# Fitting a nanobody to a Roadblock/LAMTOR2 domain

The surface covered by the binder spanned a helical face, the loop following it and the edge of a neighbouring strand. It belonged to a Roadblock/LAMTOR2 domain-containing protein from Zoogloeaceae, and it offered aromatic and aliphatic side chains bordered by charged ones. The binder was a nanobody of 116 residues.

Target sequence, possibly a single domain of the protein: MSAQHALQQVLHTPNVLGYVLCGADGQVVARDGRETDALTGVLVHFTRVAGQFGQRFGLDSFHEAQIHGKPLTVLCLPWQGGALGVVLDSRARLAEVALTVRRAMDGE

Starting nanobody: EVQLVESGGGLVQAGGSLRLFCAASGFTLSEYHVAWLRQAPGKRREWVALIMDDGLLVYADSVKDRFTISRDNAKNTVSLQMNSLKPEDTAIYFCARENDDDPGLWGQGTQVTVSS

Backbone model:
């Protein structure tokens, strides 16, 4: 399954508004859906900062992180050396969305 | 001298709450990204929560909905409110800062022990 196909499954998950995929160096690789302009800035900034903390303090990669900025809630998952950020509707059940996204990513 | 000092740790029963504090001296915390990290005996250090210099809050999945990071600029402190504590939360908790220009800095840590 291609990365593009997996990302389309993510986008069609209930209560997911959009996504942004960043590479290891913080470059945007793909984006689709709504609210992705704000998400892009947030994800790139977080990914760079998390990498700096990991290198300086000897941390493993995060498994999953939730970014809380008003008005956006972003689910952030590591993918292929970078990060996938997913913007969620206020009605989203975060655990259900995270499971669905992980299943889609694992199908690669 | 540039320093981070953690406090507020202790012994608490499962289901209980604690509030940790990270006090900065010699610099302004709001100019940095500040994280709470933790390390349990025999395990690798892991991050718990992050407040970015622009105010964005980030949580590890294992603590989401139970822990809240916040910053008090007037007191130059960052805190971690820990609710619904579990034995798995037992660790030494460290406060750490980071930005592009300065060396990383962390404190000596504060012990949190959650009994079942």
């Amino acid at each position: 399954m291609s990365a593009q196909h997996a990302l389309q499954q993510v986008l069609h998950t209930p209560n997911v508004l959009g996504y942004v995929l960043c590479g290891a160096d913080g470059q945007v690789v793909a984006r689709d859906g709504r609210e992705t302009d704000a998400l892009t800035g947030v994800l790139v900034h977080f990914t760079r900062v998390a990498g700096q903390f990991g290198q300086r303090f000897g941390l493993d990669s995060f498994h999953e992180a939730q970014i809380h900025g008003k008005p956006l809630t972003v689910l952030c998952l590591p993918w292929q050396g970078g990060a996938l950020g997913v913007v969620l509707d206020s009605r989203a059940r975060l655990a259900e969305v995270a499971l669905t996204v992980r299943r889609a990513m694992d199908g690669e | 001298e540039v320093q981070l000092v953690e406090s507020g740790g202790g012994l608490v029963q499962a289901g209980g709450s604690l509030r940790l504090f990270c006090a900065a001296s010699g610099f302004t915390l709001s100019e940095y990204h500040v994280a709470w990290l933790r390390q349990a005996p025999g395990k690798r250090r892991e991050w718990v929560a992050l407040i970015m210099d622009d105010g964005l809050l980030v949580y590890a999945d294992s603590v989401k909905d139970r822990f809240t990071i916040s910053r008090d600029n007037a007191k130059n402190t960052v805190s971690l409110q820990m609710n619904s504590l579990k034995p798995e939360d037992t660790a030494i908790y460290f406060c750490a800062r980071e930005n592009d220009d300065d060396p990383g800095l962390w404190g000596q840590g504060t012990q949190v022990t959650v009994s079942s």

Residues were numbered sequentially along each chain, without an antibody numbering scheme. None of these nanobodies was made or assayed, and every structure and binding effect was computed. Each mutant was built on the running best, initially the starting nanobody, and compared with it.

## 1. Mutant A96Y

The edit A96Y replaced a small CDR3 alanine, which lay against target F57, with a tyrosine. The modelled interaction got far weaker. No reliable bound arrangement emerged, so there were no new contacts to inspect. The ring may have been hard to accommodate in this version of the interface.

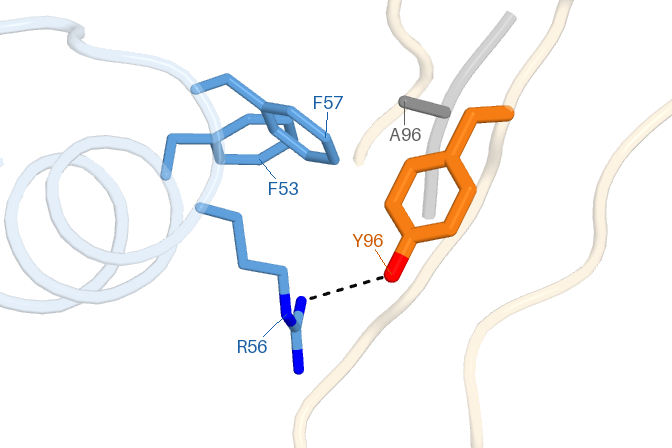
A96Y near target F53, R56 and F57, with the old side chain in gray, the new one in orange and target residues in blue. The close-ups each come from a single predicted structure, whose polar contacts are dashed; the text goes by what most predictions agree on, which may be fewer bonds.

## 2. Mutant V58Y

Binder V58, in CDR2, touched target F46 and I67 before the edit V58Y. The modelled interface deteriorated. The tyrosine met target F46 and A65, but binder L57 lost its backbone hydrogen bond to target H68. Binder W47 and L56 also parted from target F62 and V42, respectively. The larger side chain probably pushed its neighbours out of position.

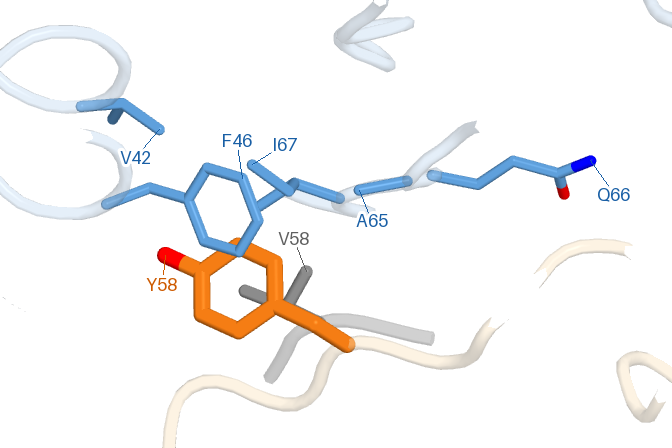
V58Y among target V42, F46, A65, Q66 and I67.

## 3. Mutant A35M, D54N, Y59S

Three edits came together: A35M in CDR1, and D54N and Y59S in CDR2. The alanine had contacted target F53, and the aspartate had only grazed target H45. The tyrosine had rested on target H68 while its backbone hydrogen-bonded to that of target Q66.

The modelled interaction got stronger, and this mutant became the running best. Binder M35 reached target L59 as well as F53, while binder N54 stayed marginal. Binder S59 kept the backbone bond and formed a hydrogen bond to target H68, which binder L57 now also leaned against. Binder D61 lost its backbone bond to target E64. Extra hydrophobic contact or the new polar bond could have helped, but no edit could be credited individually.

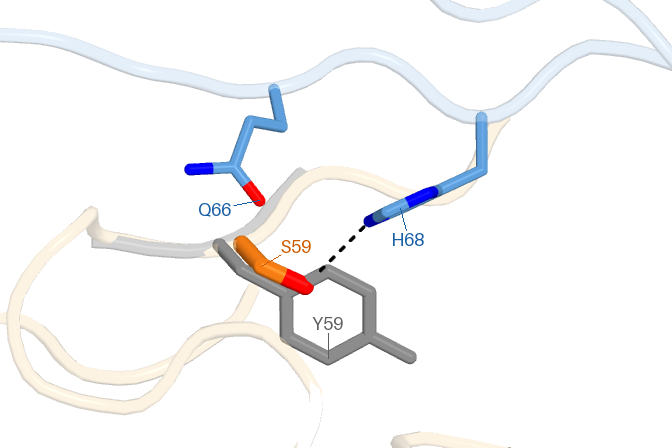
Y59S beside target Q66 and H68.

## 4. Mutant M52L

In CDR2, M52L exchanged a flexible methionine touching target H45, F46 and V49 for a branched leucine. The modelled interaction stayed about as strong, and the edit was not kept. Leucine contacted only target V49, so the methionine's wider reach apparently counted for little here.

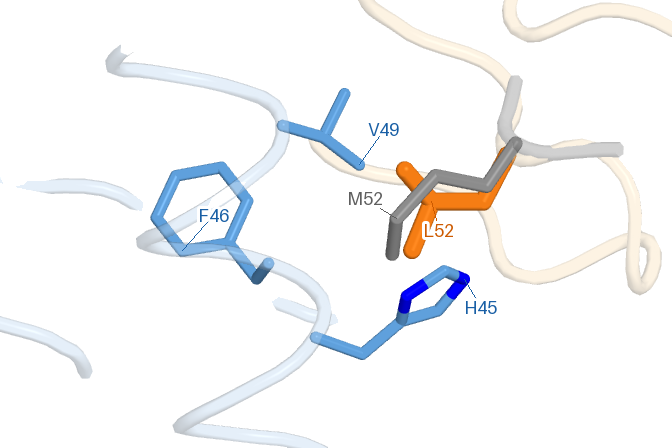
M52L facing target H45, F46 and V49.

## 5. Mutant A96Y

A96Y was tried again, now alongside the three edits of mutant 3, with the alanine still against target F57. The modelled interface improved, making this the running best.

The tyrosine contacted target F57, and the nanobody settled into a different position. Binder M35 gained contact with target F57, and binder W47 lay against target L59 and hydrogen-bonded to the backbone of target G58. Binder L37 left target L59, the salt bridge from binder R44 to target D60 broke, and binder R45 lost its bond to the backbone of target F57.

An aromatic ring suits a phenylalanine-rich surface, yet the same edit had fared very badly in mutant 1. The intervening edits presumably allowed an arrangement with room for it.

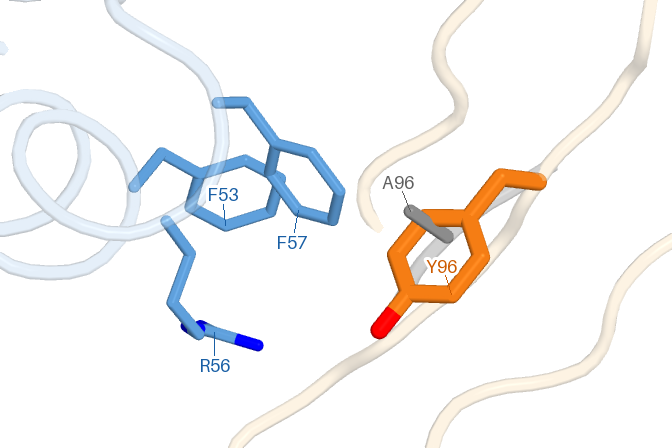
A96Y next to target F53, R56 and F57.

## 6. Mutant G55D, S59Y, E98N

This mutant combined G55D and S59Y in CDR2 with E98N in CDR3. The glycine had skimmed target Q66 and I67. In the new arrangement, the serine had paired backbone to backbone with target H63 and E64, with a further hydrogen bond to the E64 backbone. The glutamate had touched target F53 and formed a salt bridge with target R56.

A large deterioration of the modelled interface followed. Binder D55 found no lasting partner, Y59 hardly reached target E64, and N98 only brushed target Q52 and F53. Binder K64 gained a salt bridge to target E64, but losing the strand pairing and the bridge to target R56 probably outweighed it. The share of each edit was unresolved.

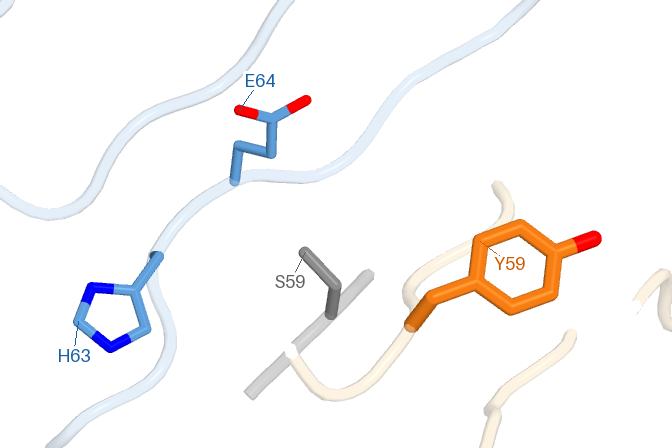
S59Y alongside target H63 and E64.

## 7. Mutant E31D

E31D shortened an acidic CDR1 side chain that had no persistent contact with the target. The modelled interaction was essentially unchanged, and the running best stood. Aspartate also stayed clear of the target, as might be expected for a conservative edit outside the interface.

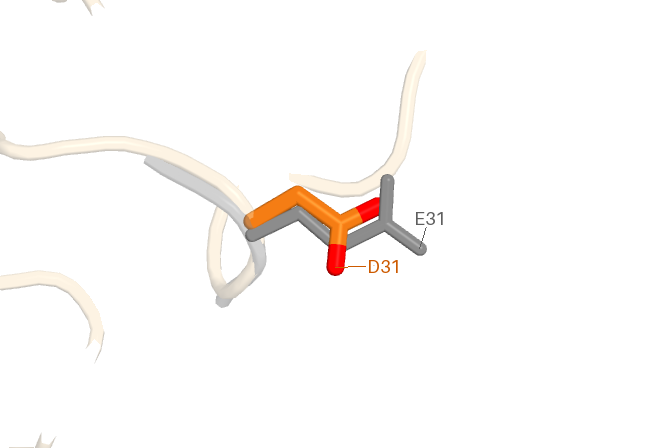
E31D, with no target residue close enough to be drawn.

## 8. Mutant M52F, S59N, Y96F

M52F enlarged the residue touching target H45, F46 and V49. S59N altered the one paired with target H63 and E64, and Y96F removed the hydroxyl from the ring against target F57. Together they made the modelled interaction much weaker. The mutant could not be placed on the target with confidence. Crowding at binder position 52 or 59 was plausible, but the cause could not be isolated.

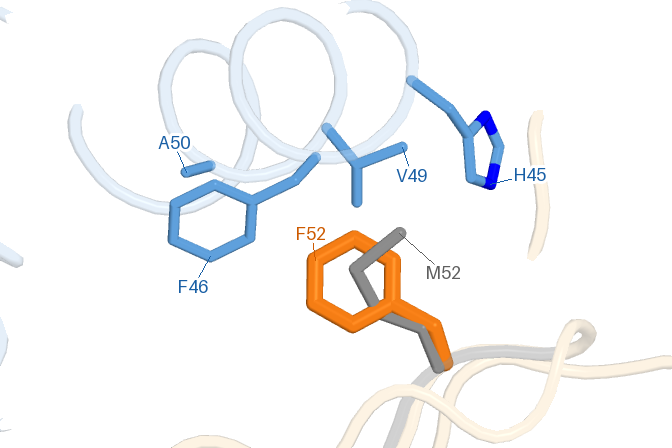
M52F near target H45, F46, V49 and A50.

## 9. Mutant M35V

Binder M35 spanned target F53 and F57 until M35V shortened it. The modelled interface neither improved nor deteriorated appreciably, and methionine was retained. Valine kept only the contact with target F53, and binder W47 lost its bond to target G58. With binder Y96 and W106 available to cover target F57, a smaller hydrophobic residue seemed sufficient.

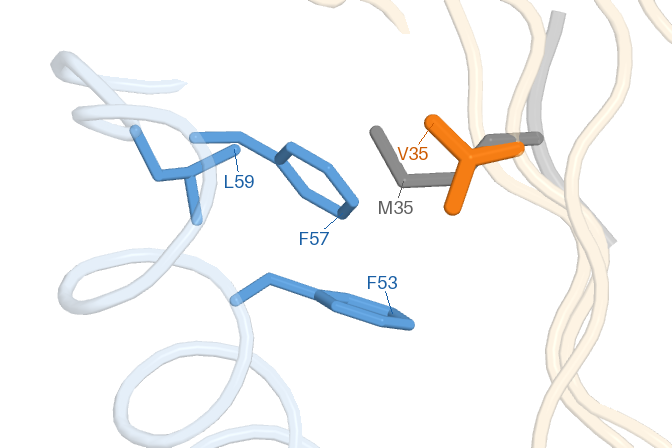
M35V beside target F53, F57 and L59.

## 10. Mutant L56Y, S59Q, Y96F

L56Y changed a CDR2 leucine nestled among target F46, A65, Q66 and I67. It came with S59Q, at the pairing with target H63 and E64, and Y96F, against target F57. The modelled interface deteriorated severely, and no dependable complex was predicted. Either enlarged CDR2 residue might have disturbed the fit along the strand. Y96F again appeared only with a change at binder position 59, leaving the value of its hydroxyl unknown.

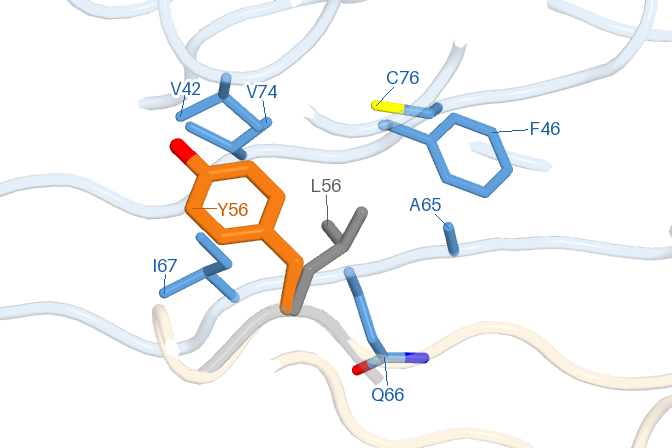
L56Y, with the mutant laid onto the earlier design's pose, near target V42, F46, A65, Q66 and I67.

## 11. Mutant M52L

M52L returned, this time with binder Y96 present. The methionine still touched target H45, F46 and V49. The modelled interaction got stronger, and the mutant took over as the running best.

Leucine now contacted both target F46 and V49, whereas in mutant 4 it had reached only V49. Binder Y96 also gained contact with target F53. The repositioned nanobody probably presented a space that suited a compact, branched side chain, turning a neutral edit into a useful one.

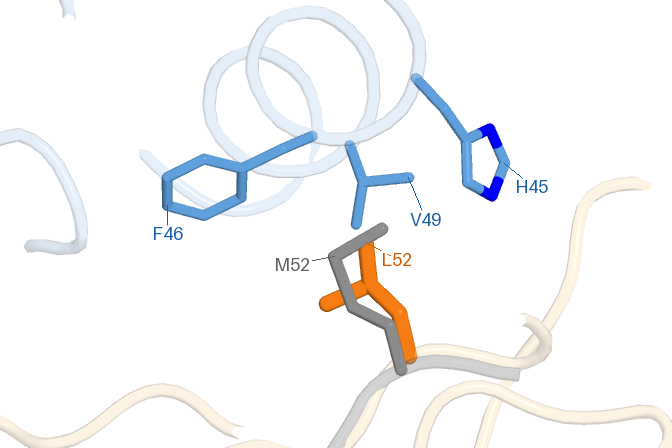
M52L against target H45, F46 and V49.

## 12. Mutant V58S

V58S put a small polar residue where valine had sat among target F46, F62 and A65. The result was a far weaker modelled interaction. Serine touched target A65 and hydrogen-bonded to the backbone of target E64, but left both phenylalanines. Binder S59 lost its backbone pairing with target H63 and E64, although binder K64 gained a salt bridge to the latter. Valine likely both filled a hydrophobic hollow and held its neighbour against the strand.

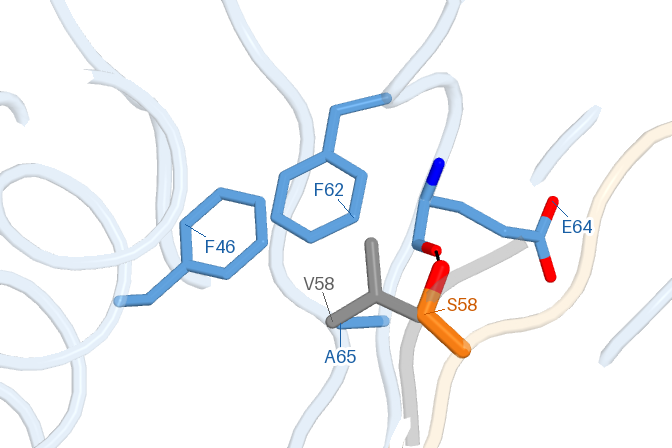
V58S among target F46, F62, E64 and A65.

## 13. Mutant S59Y

On its own, S59Y restored the starting tyrosine in place of the serine bonded to target H63 and E64. The modelled interface deteriorated sharply. Tyrosine made only glancing contact with target E64, and binder D100 lost its hydrogen bond to target Q52.

Tyrosine had paired with target Q66 in the starting complex, but apparently could not fit this different alignment along the strand. This edit alone could have accounted for the decline in mutant 6.

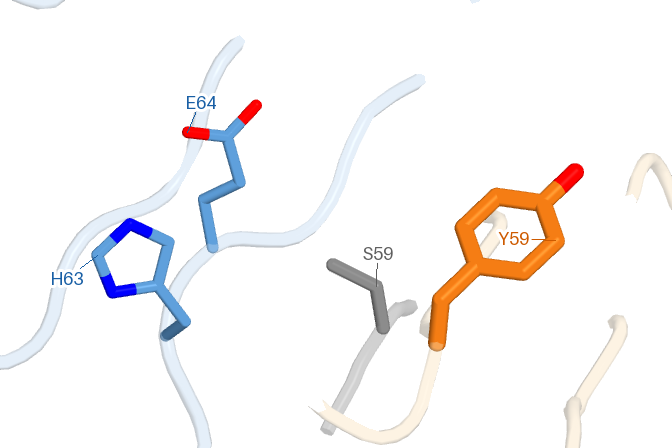
S59Y next to target H63 and E64.

## 14. Mutant N54Y

Binder N54 had come to rest against target H45, and N54Y gave it an aromatic ring. The modelled interaction got much weaker. Tyrosine touched target V42, H45 and I67, and hydrogen-bonded to H45 and the V42 backbone. However, binder D53 lost its bond to target H45, and binder Y96 and D100 disengaged from target F53 and Q52, respectively. The local gains probably came at the cost of how the whole nanobody was seated.

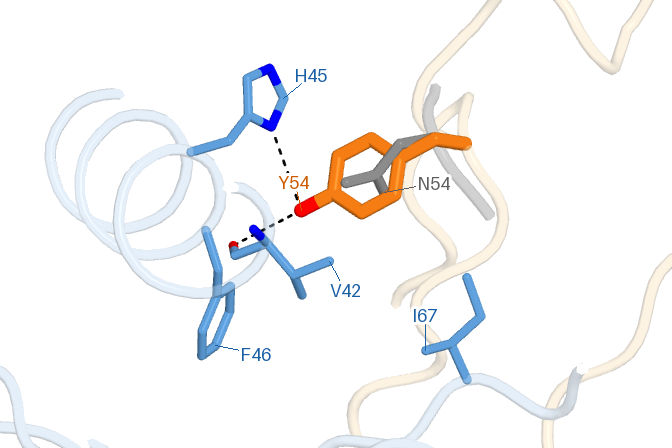
N54Y near target V42, H45, F46 and I67.

## 15. Mutant L52S

The edit L52S replaced the leucine lying against target F46 and V49 with serine. Here the modelled interface deteriorated greatly. Serine turned to target H45 and hydrogen-bonded to it, while binder D53 lost its own bond there. Binder L50 gained contact with target V49 as binder H33 lost it, and binder L56 gained target H45 but left Q66. A polar bond was seemingly a poor substitute for the hydrophobic cover that methionine or leucine provided.

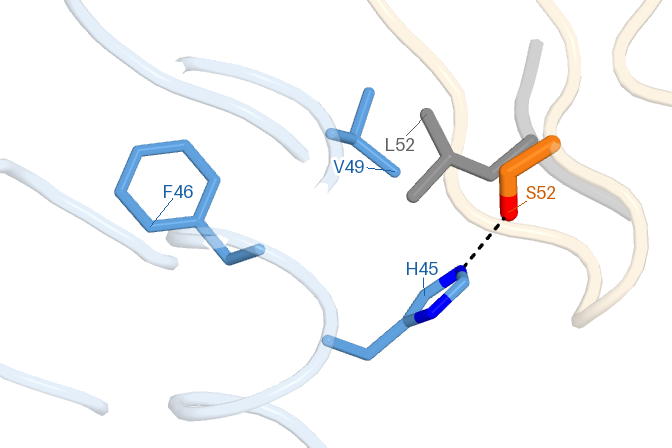
L52S facing target H45, F46 and V49.

## 16. Mutant G55M, S59R, Y96Q

G55M added a side chain where glycine had lightly touched target Q66 and I67. S59R placed a long cation at the pairing with target H63 and E64, and Y96Q removed the ring lying on target F53 and F57. The modelled interaction became far weaker, with no trustworthy binding geometry. Disturbed strand pairing and lost aromatic contact were both possible causes, and a role for the glycine could not be excluded.

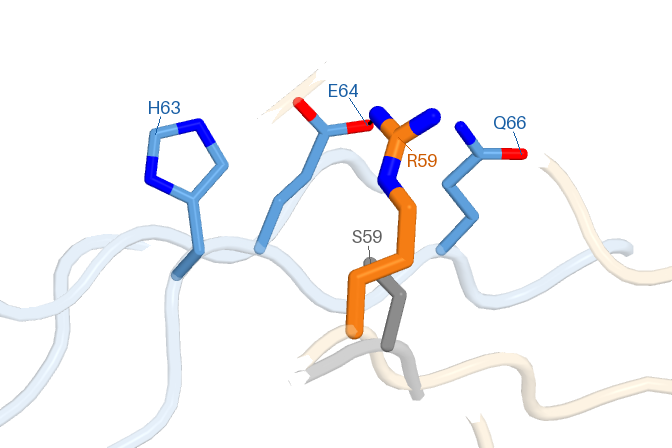
S59R beside target H63, E64 and Q66.

## 17. Mutant S59Q

S59Q kept position 59 polar but lengthened the serine that bonded to target H63 and E64. The modelled interface deteriorated by a wide margin. Glutamine held no stable contact with the target, and binder Y96 came away from target F53. Polarity was evidently not enough, and serine's small size probably let the backbones approach closely in this arrangement.

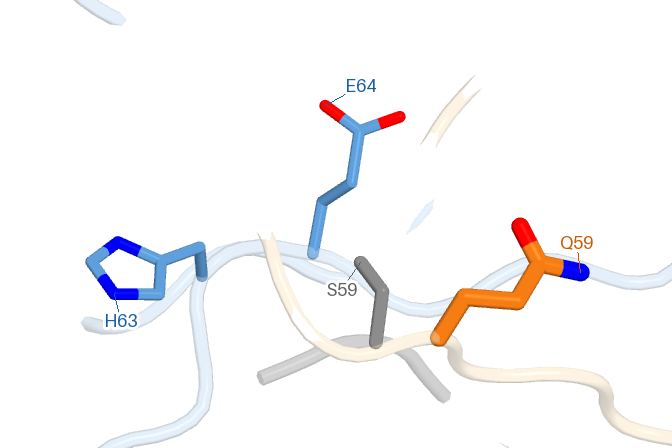
S59Q alongside target H63 and E64.

## 18. Mutant V58H

V58H introduced a polar ring in place of the valine contacting target F46, F62 and A65. The modelled interaction got far weaker, and the prediction did not settle on a credible complex. Taken with the tyrosine and serine mutants, this suggested that the position needed both modest size and hydrophobic character.

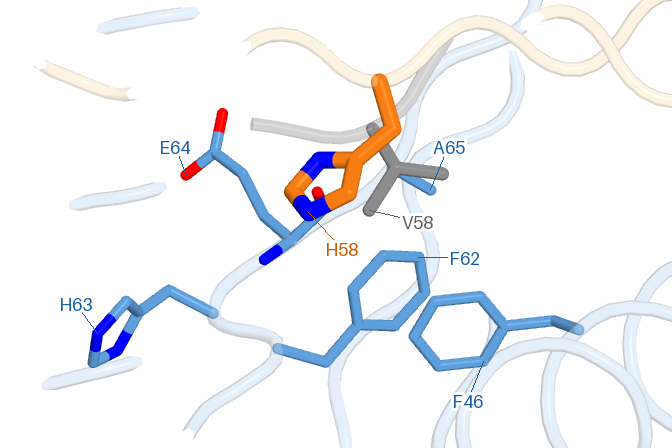
V58H among target F46, F62, H63, E64 and A65.

## The resulting design

Mutant 11 was the overall best, carrying A35M, M52L, D54N, Y59S and A96Y. Its modelled interaction was far stronger than that of the starting nanobody, and its interface was predicted with confidence.

Final sequence: EVQLVESGGGLVQAGGSLRLFCAASGFTLSEYHVMWLRQAPGKRREWVALILDNGLLVSADSVKDRFTISRDNAKNTVSLQMNSLKPEDTAIYFCYRENDDDPGLWGQGTQVTVSS

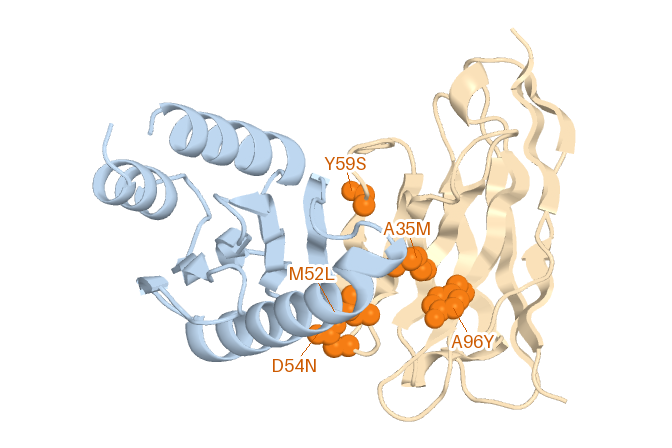
The whole final complex, with the target in pale blue, the binder in pale orange and side chains that differ from the start as orange spheres.

## What this target wants from a binder

The predictions favored hydrophobic cover of the helical face. Leucine at binder position 52 suited target F46 and V49, and tyrosine at 96 suited target F53 and F57, though each helped only after earlier edits were in place. Binder position 35 accepted methionine or valine.

Along the strand, the predictions favored valine at binder position 58, filling the space by target F46, F62 and A65, and a small serine at 59, pairing with target H63 and E64. Binder L56 bridged helix and strand, and binder E98 and D100 formed salt bridges with target R56 and R48, respectively, but none of these was edited alone.

The edits to avoid, according to the models, were serine at binder position 52 or 58, a ring at 54 or 58, and a larger residue at 59 in the final arrangement. New contacts were generally a poor trade when they displaced the hydrophobic fit or the backbone pairing.